Q: The target is the DUF7352 domain-containing protein from Rhodococcus, and the binder is a nanobody. All gains, losses and null results discussed here are computational estimates, not measurements, and so are the structures.
Target sequence: MHGPAAPVPAIHTSDYGIGDRAVRTRTIHRVNFEITDTVTVDLPTGARLLHVAPCRQHPDRRIDLWYECRVGVPARPHTLHVEGTGHPIVDDALYVGTVVASNGLVWHVYLDARLAQEVVLP
Starting binder, with both chains numbered sequentially: EVQLVESGGGLVQPGGSLRLSCVGSGRISDYFRTGWYRQAPGQEPEFLARIGRNGVTRYADSVKGRFTISRDLAKSTVYLQMDYLKPEDTAVYYCNALLFSSQDGAWGQGTQVTVSS

The two are predicted to dock like this:
């Protein structure tokens, strides 16, 4: 299951001109973080994690993580672990994705399940 | 290739303290991860603590509250402060480092820690 049921249309005839108050609009966002052992990122509750890729500006040092979320949901801190191929994995970690950095090194991103609150994995 | 030299092991009484040092042959800011492991005879190696490039630390539950990993960037040294030592902490302690520029790493030679009356 990759999130809640399909969104209800944003506009009802009774709500014309008010926009998406009854059903929150979904949007796609990006967080950026350093390739390092353990990092914290802010993610809205219920965010659906989509993809990881090398950061365009620093493709050998930083990772972009895209997620979709509903507008207006507050972000909360989440812990990620970055592991190289062959490295031991943190216990209770959930796989998010793999990045081939511009220097050819391969990094694997895991979400710390002990701190994961309410996100949906890819 | 990175070279690591451990020191600070020895004999200590239960309840005592030791500080282990791990000196690396590169700039420690280039290390992706540095950590400490130990191995007692006949046992599998046990993870103890690690510190990443951004200074964030992680500990095994068995040593949390008693052991502290730290680093001195100017000296290219990573430390393991061990307090309230118990006989079951007796082991060879190894430093391990992984370089950011490669995913290969190195191990030190190991330093013996013996906790005994």
């Amino acid at each position: 299951m990759h999130g809640p049921a399909a969104p209800v249309p944003a506009i009802h005839t009774s709500d014309y001109g008010i926009g998406d108050r009854a059903v929150r609009t979904r949007t796609i966002h990006r967080v950026n973080f350093e390739i390092t052992d353990t990092v914290t990122v802010d993610l809205p509750t219920g965010a659906r994690l989509l993809h990881v890729a090398p950061c365009r500006q620093h493709p050998d040092r930083r990772i972009d993580l895209w997620y979709e979320c509903r507008v207006g949901v507050p972000a909360r801190p989440h812990t990620l672990h970055v592991e190289g191929t062959g490295h031991p994995i943190v216990d209770d970690a959930l796989y998010v994705g793999t990045v081939v950095a511009s220097n050819g090194l391969v990094w694997h991103v895991y979400l710390d399940a002990r701190l994961a609150q309410e996100v949906v994995l890819p | 290739e990175v070279q690591l030299v451990e020191s600070g092991g020895g004999l200590v009484q239960p309840g005592g303290s030791l500080r282990l040092s791990c000196v690396g042959s590169g700039r420690i800011s280039d290390y992706f991860r540095t950590g400490w492991y130990r191995q007692a005879p006949g046992q599998e190696p046990e993870f103890l603590a690690r510190i990443g490039r951004n200074g964030v630390t992680r500990y095994a539950d068995s040593v949390k509250g008693r052991f502290t990993i730290s680093r001195d960037l100017a000296k290219s040294t990573v430390y393991l402060q061990m307090d309230y030592l118990k006989p079951e902490d007796t082991a060879v302690y190894y430093c391990n480092a992984l370089l950011f520029s490669s995913q290969d790493g190195a191990w030190g030679q190991g330093t013996q820690v013996t906790v005994s009356s």
Round one makes two substitutions, N54H in CDR2 and Q103V in CDR3. How does the pair fare?

A: N54H + Q103V underperforms the starting design in silico. In the start, the binder's Asn54 packs on target Thr36 and hydrogen-bonds to the backbone of Thr38, while its own backbone bonds to Thr36. Binder Gln103 packs on target Leu105 and Trp107, its side chain bonds to the backbone of Val106, and its backbone bonds to His87. The variant's placement is too uncertain to read new contacts. Valine cannot replace glutamine's side-chain hydrogen bond, which may contribute, but the two changes are not separated. The start remains the running best.

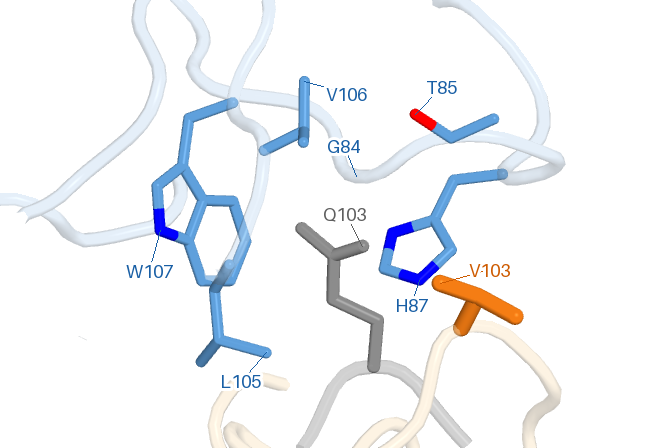
Q103V near target residues His87, Leu105, Val106 and Trp107, with the old side chain gray, the new one orange and the target blue. Each close-up shows one of several predicted models, with close polar atoms joined by dashes; the text counts only contacts that most of the models share.

Q: Round two tries F32Y in CDR1 with G52P in CDR2. What does the model say?

A: The pair is predicted to be harmful. The binder's Phe32 starts out packed against target Ile35, Thr36, Asp37, Val82 and Trp107; Gly52 only grazes Thr36 and Asp37. The model gives no dependable placement for the double variant, so its contacts cannot explain the loss. Proline is more rigid than glycine and might disturb the loop, but this round cannot say which substitution is responsible. Phe32 and Gly52 stay.

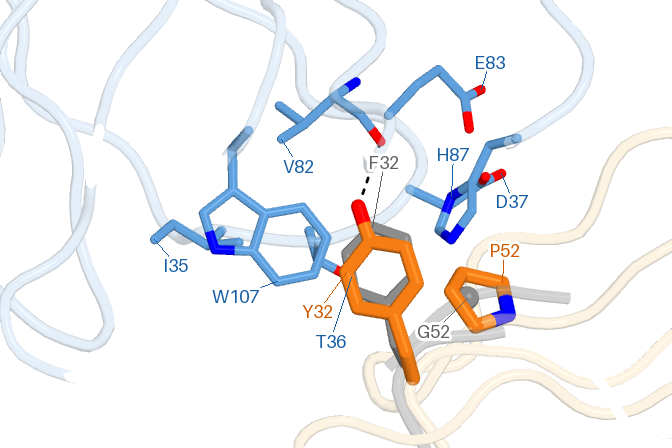
F32Y and G52P, with target residues Ile35, Thr36, Asp37, Val82 and Trp107 among those drawn.

Q: Round three changes CDR3 position 103 alone: Q103I. Does a larger aliphatic side chain work there?

A: By the model, Q103I is less likely to bind than the running best. Gln103 combines packing on target Leu105 and Trp107 with a side-chain hydrogen bond to the Val106 backbone. Isoleucine could supply greasy contact but not that hydrogen bond, a likely reason for the drop. The variant's own pose is unreliable, so its actual contacts stay unknown. Gln103 is kept.

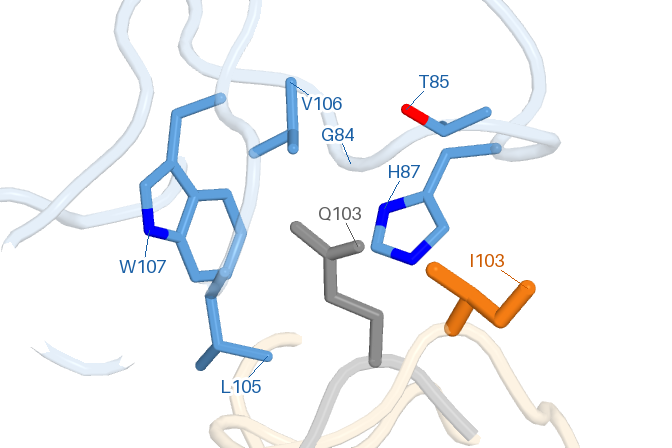
Q103I beside target residues His87, Leu105, Val106 and Trp107.

Q: Round four keeps the position polar with Q103E. Is glutamate a fair stand-in for glutamine?

A: Predicted affinity is lower with Q103E. Glutamate is close to glutamine in size, but it brings a negative charge where the binder had a neutral side chain bonded to target Val106's backbone. That charge may be what this spot tolerates poorly. Again the model cannot place the variant with confidence, so no replacement contacts can be listed. The running best is still the start.

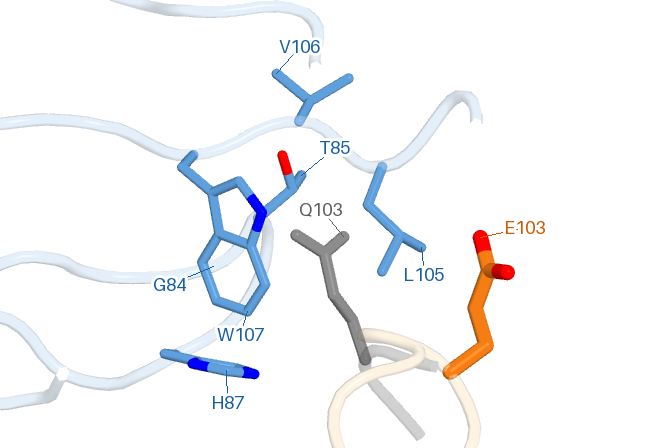
Q103E laid onto the earlier design's pose, near target residues His87, Leu105, Val106 and Trp107.

Q: Round five pairs R53Y in CDR2 with F100I in CDR3. What happens?

A: R53Y + F100I underperforms in silico. Before the change, binder Arg53 forms a salt bridge with target Glu34 and hydrogen-bonds to the backbone of Ile35, while binder Phe100 packs on Ile35 and Trp107. Tyrosine lacks arginine's positive charge, and isoleucine lacks phenylalanine's aromatic ring, so either change could hurt. The round does not tell them apart, and the new pose is too unsure to help. Both original residues remain.

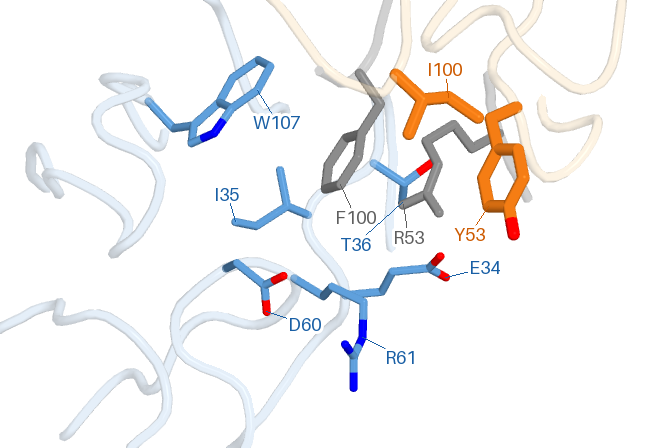
R53Y and F100I, with target residues Glu34, Ile35, Thr36 and Trp107 among those drawn.

Q: Round six swaps one basic residue for another in CDR2: R50K. Does it matter?

A: It does: R50K outperforms the start in silico. Binder Arg50 packs on target Asp37 and forms salt bridges with Asp37 and Glu83. Lys50 keeps the packing and the Asp37 salt bridge but loses the one to Glu83. Its retained positive charge suits acidic Asp37, yet the contacts do not explain why lysine should beat arginine. R50K is carried forward into the running best.

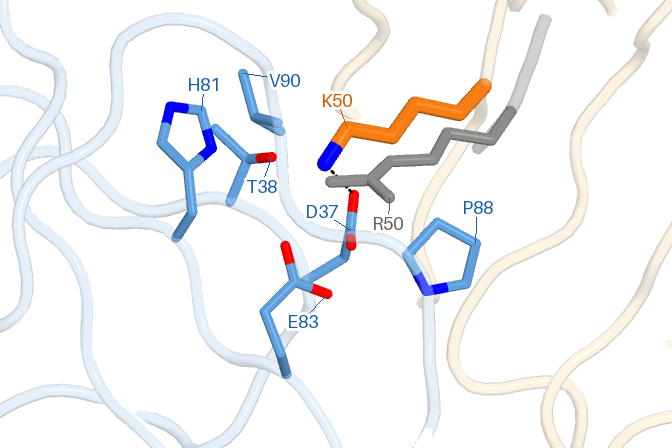
R50K, with target residues Asp37, His81, Glu83 and Val90 among those drawn.

Q: Round seven returns to CDR1 with F32Y, this time without G52P. Where does it land?

A: F32Y is predicted to be harmless, neither better nor worse than the running best. Tyr32 still packs on target Ile35, Thr36, Asp37 and Trp107, exchanges Val82 packing for His87, and adds hydrogen bonds to the backbone of Thr36, Asp37 and Val82. Elsewhere, binder Arg53 loses its salt bridge with Glu34, which may offset those additions. The result also casts some suspicion on G52P in the earlier pair, though the backgrounds differ. Phe32 stays.

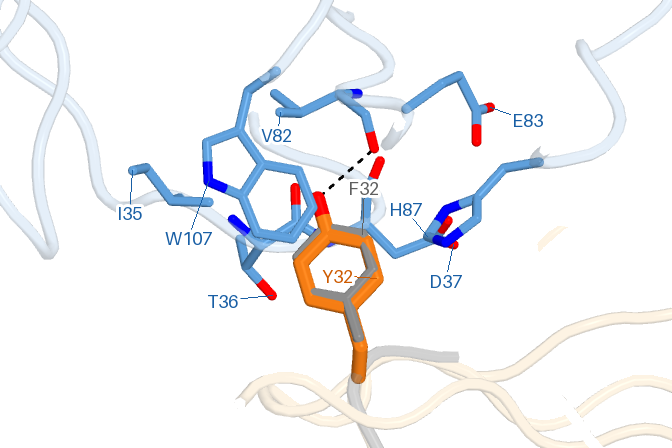
F32Y among target residues Ile35, Thr36, Asp37, Val82, His87 and Trp107.

Q: Round eight replaces a charged CDR2 residue with an aromatic one: R58F. Is that trade worthwhile?

A: By a wide margin, R58F is more likely to bind, by the model. Binder Arg58 packs on target His81 and Val90 and forms a salt bridge with Asp112. Phe58 gives up that salt bridge but packs on Thr38, Thr79, His81, Val90, Asp112 and Arg114. Broader contact by a large aromatic side chain is the likely reason. Nearby, binder Lys50 gains a hydrogen bond to His81 and packing on Val90, and Tyr37 now packs on Pro88. Asn54's bond to the Thr38 backbone and Phe100's packing on Ile35 disappear. R58F joins R50K in the running best.

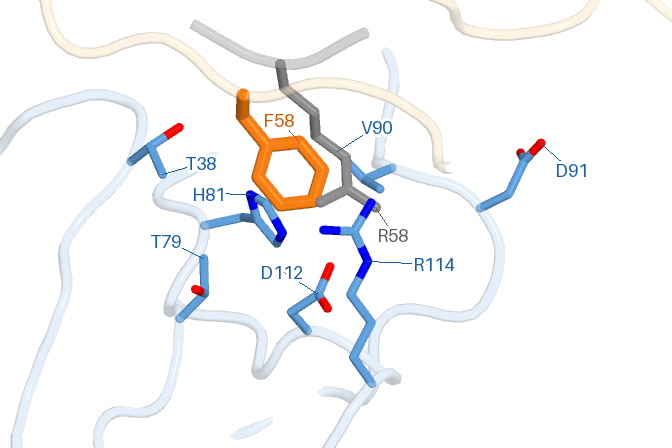
R58F with target residues Thr38, Thr79, His81, Val90, Asp112 and Arg114.

Q: Round nine turns to CDR1 with R33N, removing a positive charge. What follows?

A: Predicted affinity is much lower. Binder Arg33 packs on target Asp37 and forms salt bridges with Asp37 and Glu83. Asn33 still packs on Asp37 and finds hydrogen bonds to Glu83 and to the backbone of Val82, plus one from its own backbone to Asp37. But neutral asparagine cannot form salt bridges, and binder Lys50 also loses its packing and salt bridge with Asp37. Weaker charge pairing with this acidic patch is a plausible cause. Arg33 stays.

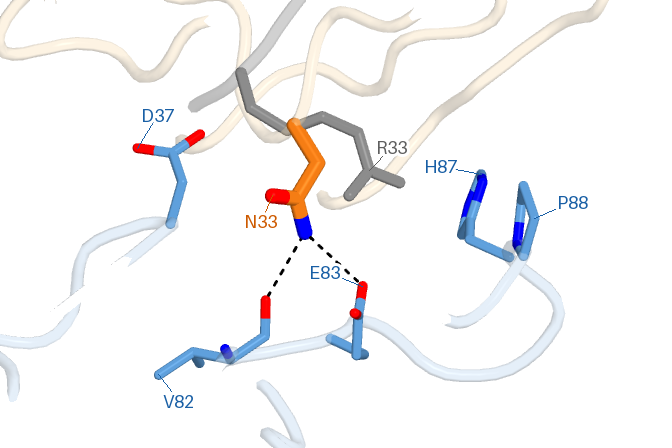
R33N, with target residues Asp37, Val82 and Glu83 among those drawn.

Q: Round ten makes a conservative CDR3 substitution, D104E. Any effect?

A: None worth noting: D104E performs on a par with the running best. Binder Asp104 touches target His87 only marginally, and so does Glu104. The negative charge is unchanged too, so a flat result is unsurprising. Asp104 remains.

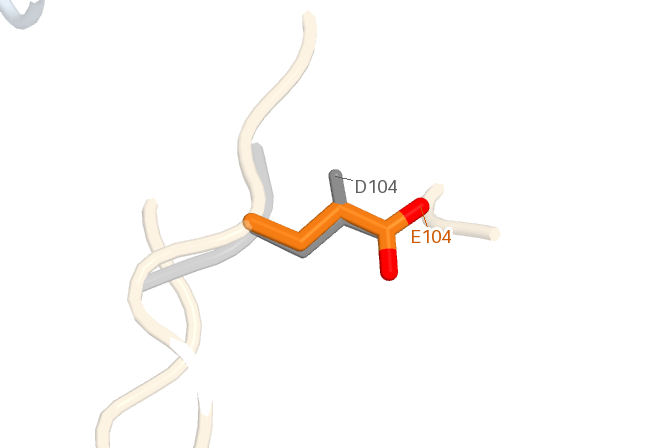
D104E, with no target residue close enough to be drawn.

Q: Round eleven combines R33N with a CDR3 substitution, L98F. How does this pair compare?

A: R33N + L98F outperforms the running best in silico. Asn33 packs on target Asp37 and hydrogen-bonds to Asp37 and Glu83. Where binder Leu98 packs on His87, Phe98 reaches both His87 and Pro88, and binder Gln103 adds packing on Gly84 and His87. Lys50's contact with Val90 and Asn96's with Pro88 are lost. Since R33N alone does much worse on the same background, Phe98 appears to make the difference alongside Asn33, perhaps through its larger aromatic surface. L98F alone is untested. Both substitutions are carried forward.

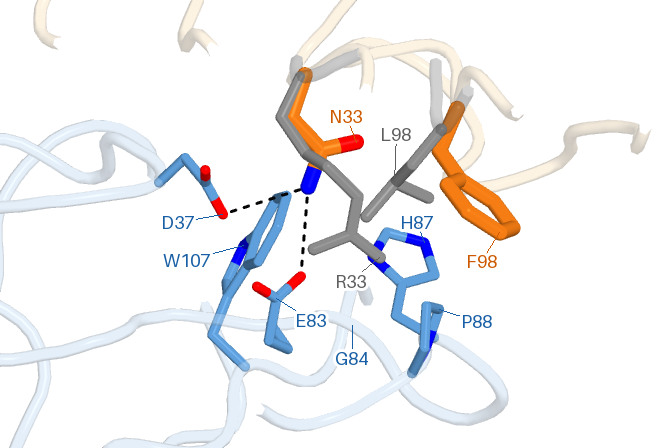
R33N and L98F, with target residues Asp37, Glu83, His87 and Pro88 among those drawn.

Q: Round twelve reverses a charge in CDR3 with D104R. Does position 104 respond now?

A: No, the prediction is essentially unchanged. Neither Asp104 nor Arg104 holds a lasting contact with the target, which fits the indifference to charge. Binder Gln103 does lose its packing on target His87, without a visible penalty. Asp104 is retained.

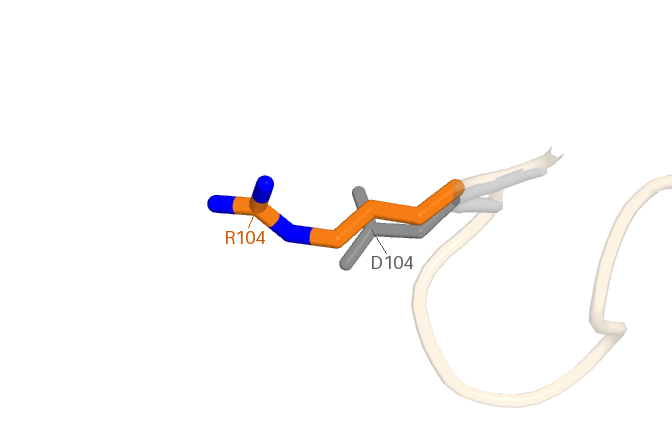
D104R, with no target residue close enough to be drawn.

Q: Round thirteen puts two charges into CDR3: F98D + Q103K. What is the verdict?

A: The pair is predicted to be severely harmful. It removes binder Phe98, which packs on target His87 and Pro88, and Gln103, which packs on Gly84, His87, Leu105 and Trp107 and bonds to the Val106 backbone. Charged side chains are probably poor substitutes for this mixture of aromatic packing and neutral polarity. Neither change is isolated, and the variant has no trustworthy pose. Phe98 and Gln103 stay.

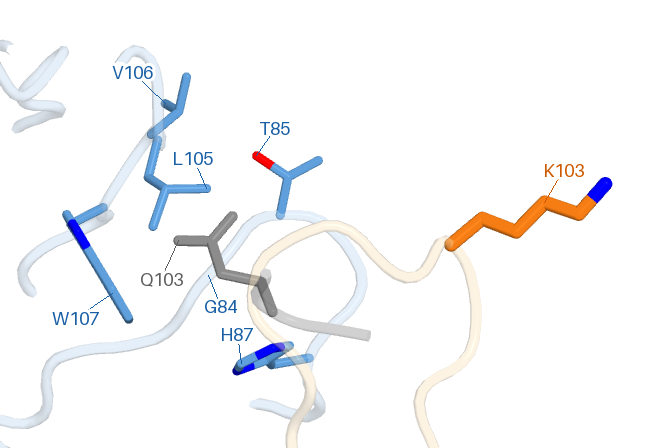
Q103K laid onto the earlier design's pose, near target residues His87, Leu105, Val106 and Trp107.

Q: Round fourteen tests S102D, next door in CDR3. Can a small polar residue become acidic?

A: S102D is far less likely to bind, by the model. Yet both Ser102 and Asp102 make only fleeting contact with target Leu105. Elsewhere, binder Phe58 loses Thr38, Gln103 loses Gly84, and Tyr59's backbone loses its hydrogen bond to Arg114. Those changes do not clearly account for so large a drop. Ser102 remains.

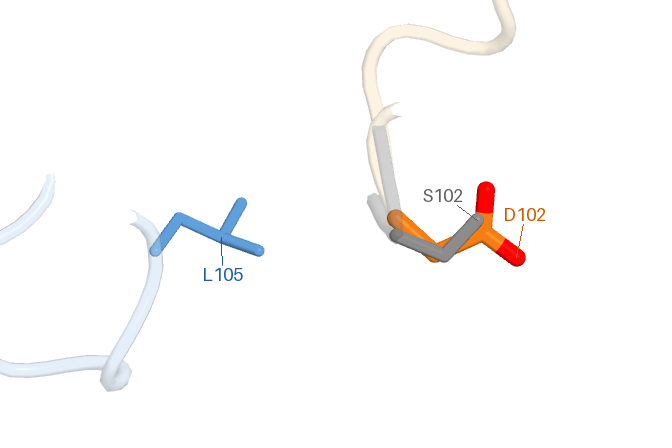
S102D near target residue Leu105.

Q: Round fifteen changes an aromatic CDR3 residue to a polar one, F100N. How does that go?

A: F100N underperforms the running best by a large margin in silico. Binder Phe100 packs on target Trp107. Asparagine is smaller, polar and without an aromatic ring, so losing that packing is the likely problem. The model offers no reliable pose from which to read Asn100's contacts. Phe100 stays.

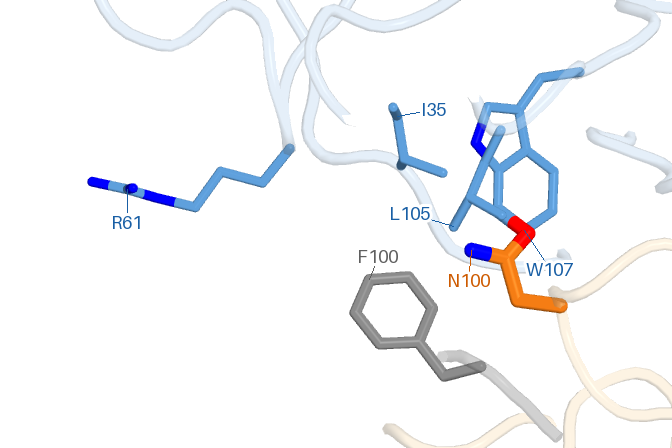
F100N, with target residues Ile35, Leu105 and Trp107 among those drawn.

Q: Round sixteen enlarges the CDR1 aromatic with F32W. Does more surface help?

A: No; F32W is predicted to be strongly harmful. Trp32 keeps all of Phe32's packing on the target, adds His87, and hydrogen-bonds to Glu83 and the Val82 backbone. Meanwhile, binder Asn54 loses Thr36, and Gln103 loses Gly84 and His87. Tryptophan's extra bulk may disturb these neighbors, though the contacts alone do not settle it. Phe32 is kept.

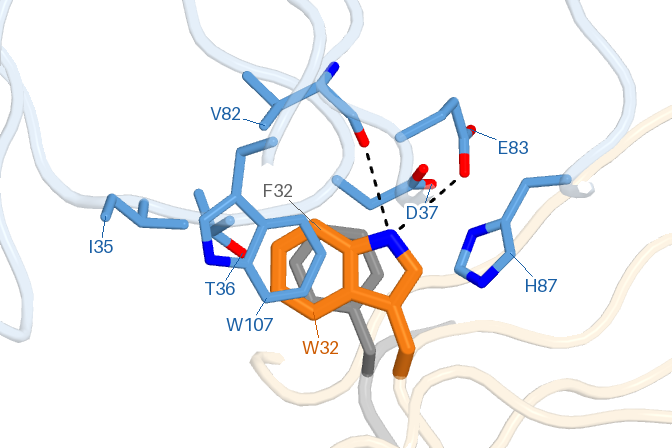
F32W among target residues Ile35, Thr36, Asp37, Val82, Glu83, His87 and Trp107.

Q: Which design is the overall best?

A: The one from round eleven, carrying R50K, R58F, R33N and L98F. It is predicted to outperform the start by a large margin.
Final binder sequence: EVQLVESGGGLVQPGGSLRLSCVGSGRISDYFNTGWYRQAPGQEPEFLAKIGRNGVTFYADSVKGRFTISRDLAKSTVYLQMDYLKPEDTAVYYCNAFLFSSQDGAWGQGTQVTVSS

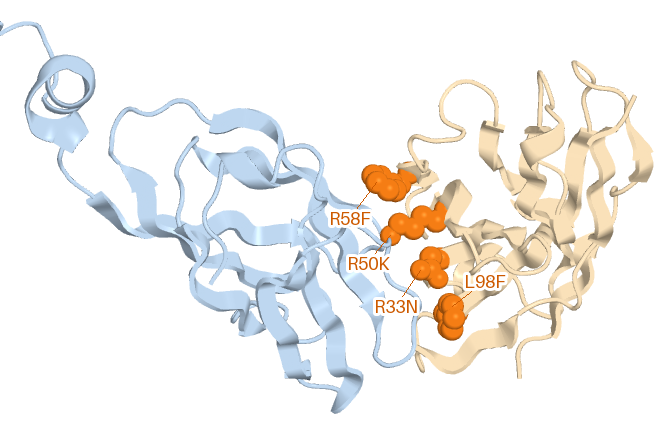
The whole final complex, target pale blue and binder pale orange, with the side chains that differ from the start as orange spheres.

Q: What, then, does this target want from a binder?

A: The predictions favor aromatic side chains at several binder positions. Phe58 has the clearest support, spreading over target Thr38, Thr79, His81, Val90, Asp112 and Arg114. Phe100 belongs against Trp107; asparagine there is strongly disfavored, and isoleucine fares poorly in a pair. Position 32 accepts Phe or Tyr but not Trp, so more contact is not always better. Phe98, against His87 and Pro88, is favored alongside Asn33.

Near acidic Asp37 and Glu83, the predictions favor Lys50 over arginine. Asn33 looks useful only in company with Phe98; alone, it is a costly replacement for Arg33.

Position 103 calls for glutamine, which is both neutral and able to hydrogen-bond to the Val106 backbone. Valine, isoleucine, glutamate and lysine all come out worse, though valine and lysine were tried only in pairs. Aspartate at 102 is best avoided, for reasons the contacts leave open. Position 104 tolerates either charge and offers little leverage. G52P, R53Y and N54H appear only in losing pairs, so caution there is reasonable, but their individual effects remain unknown.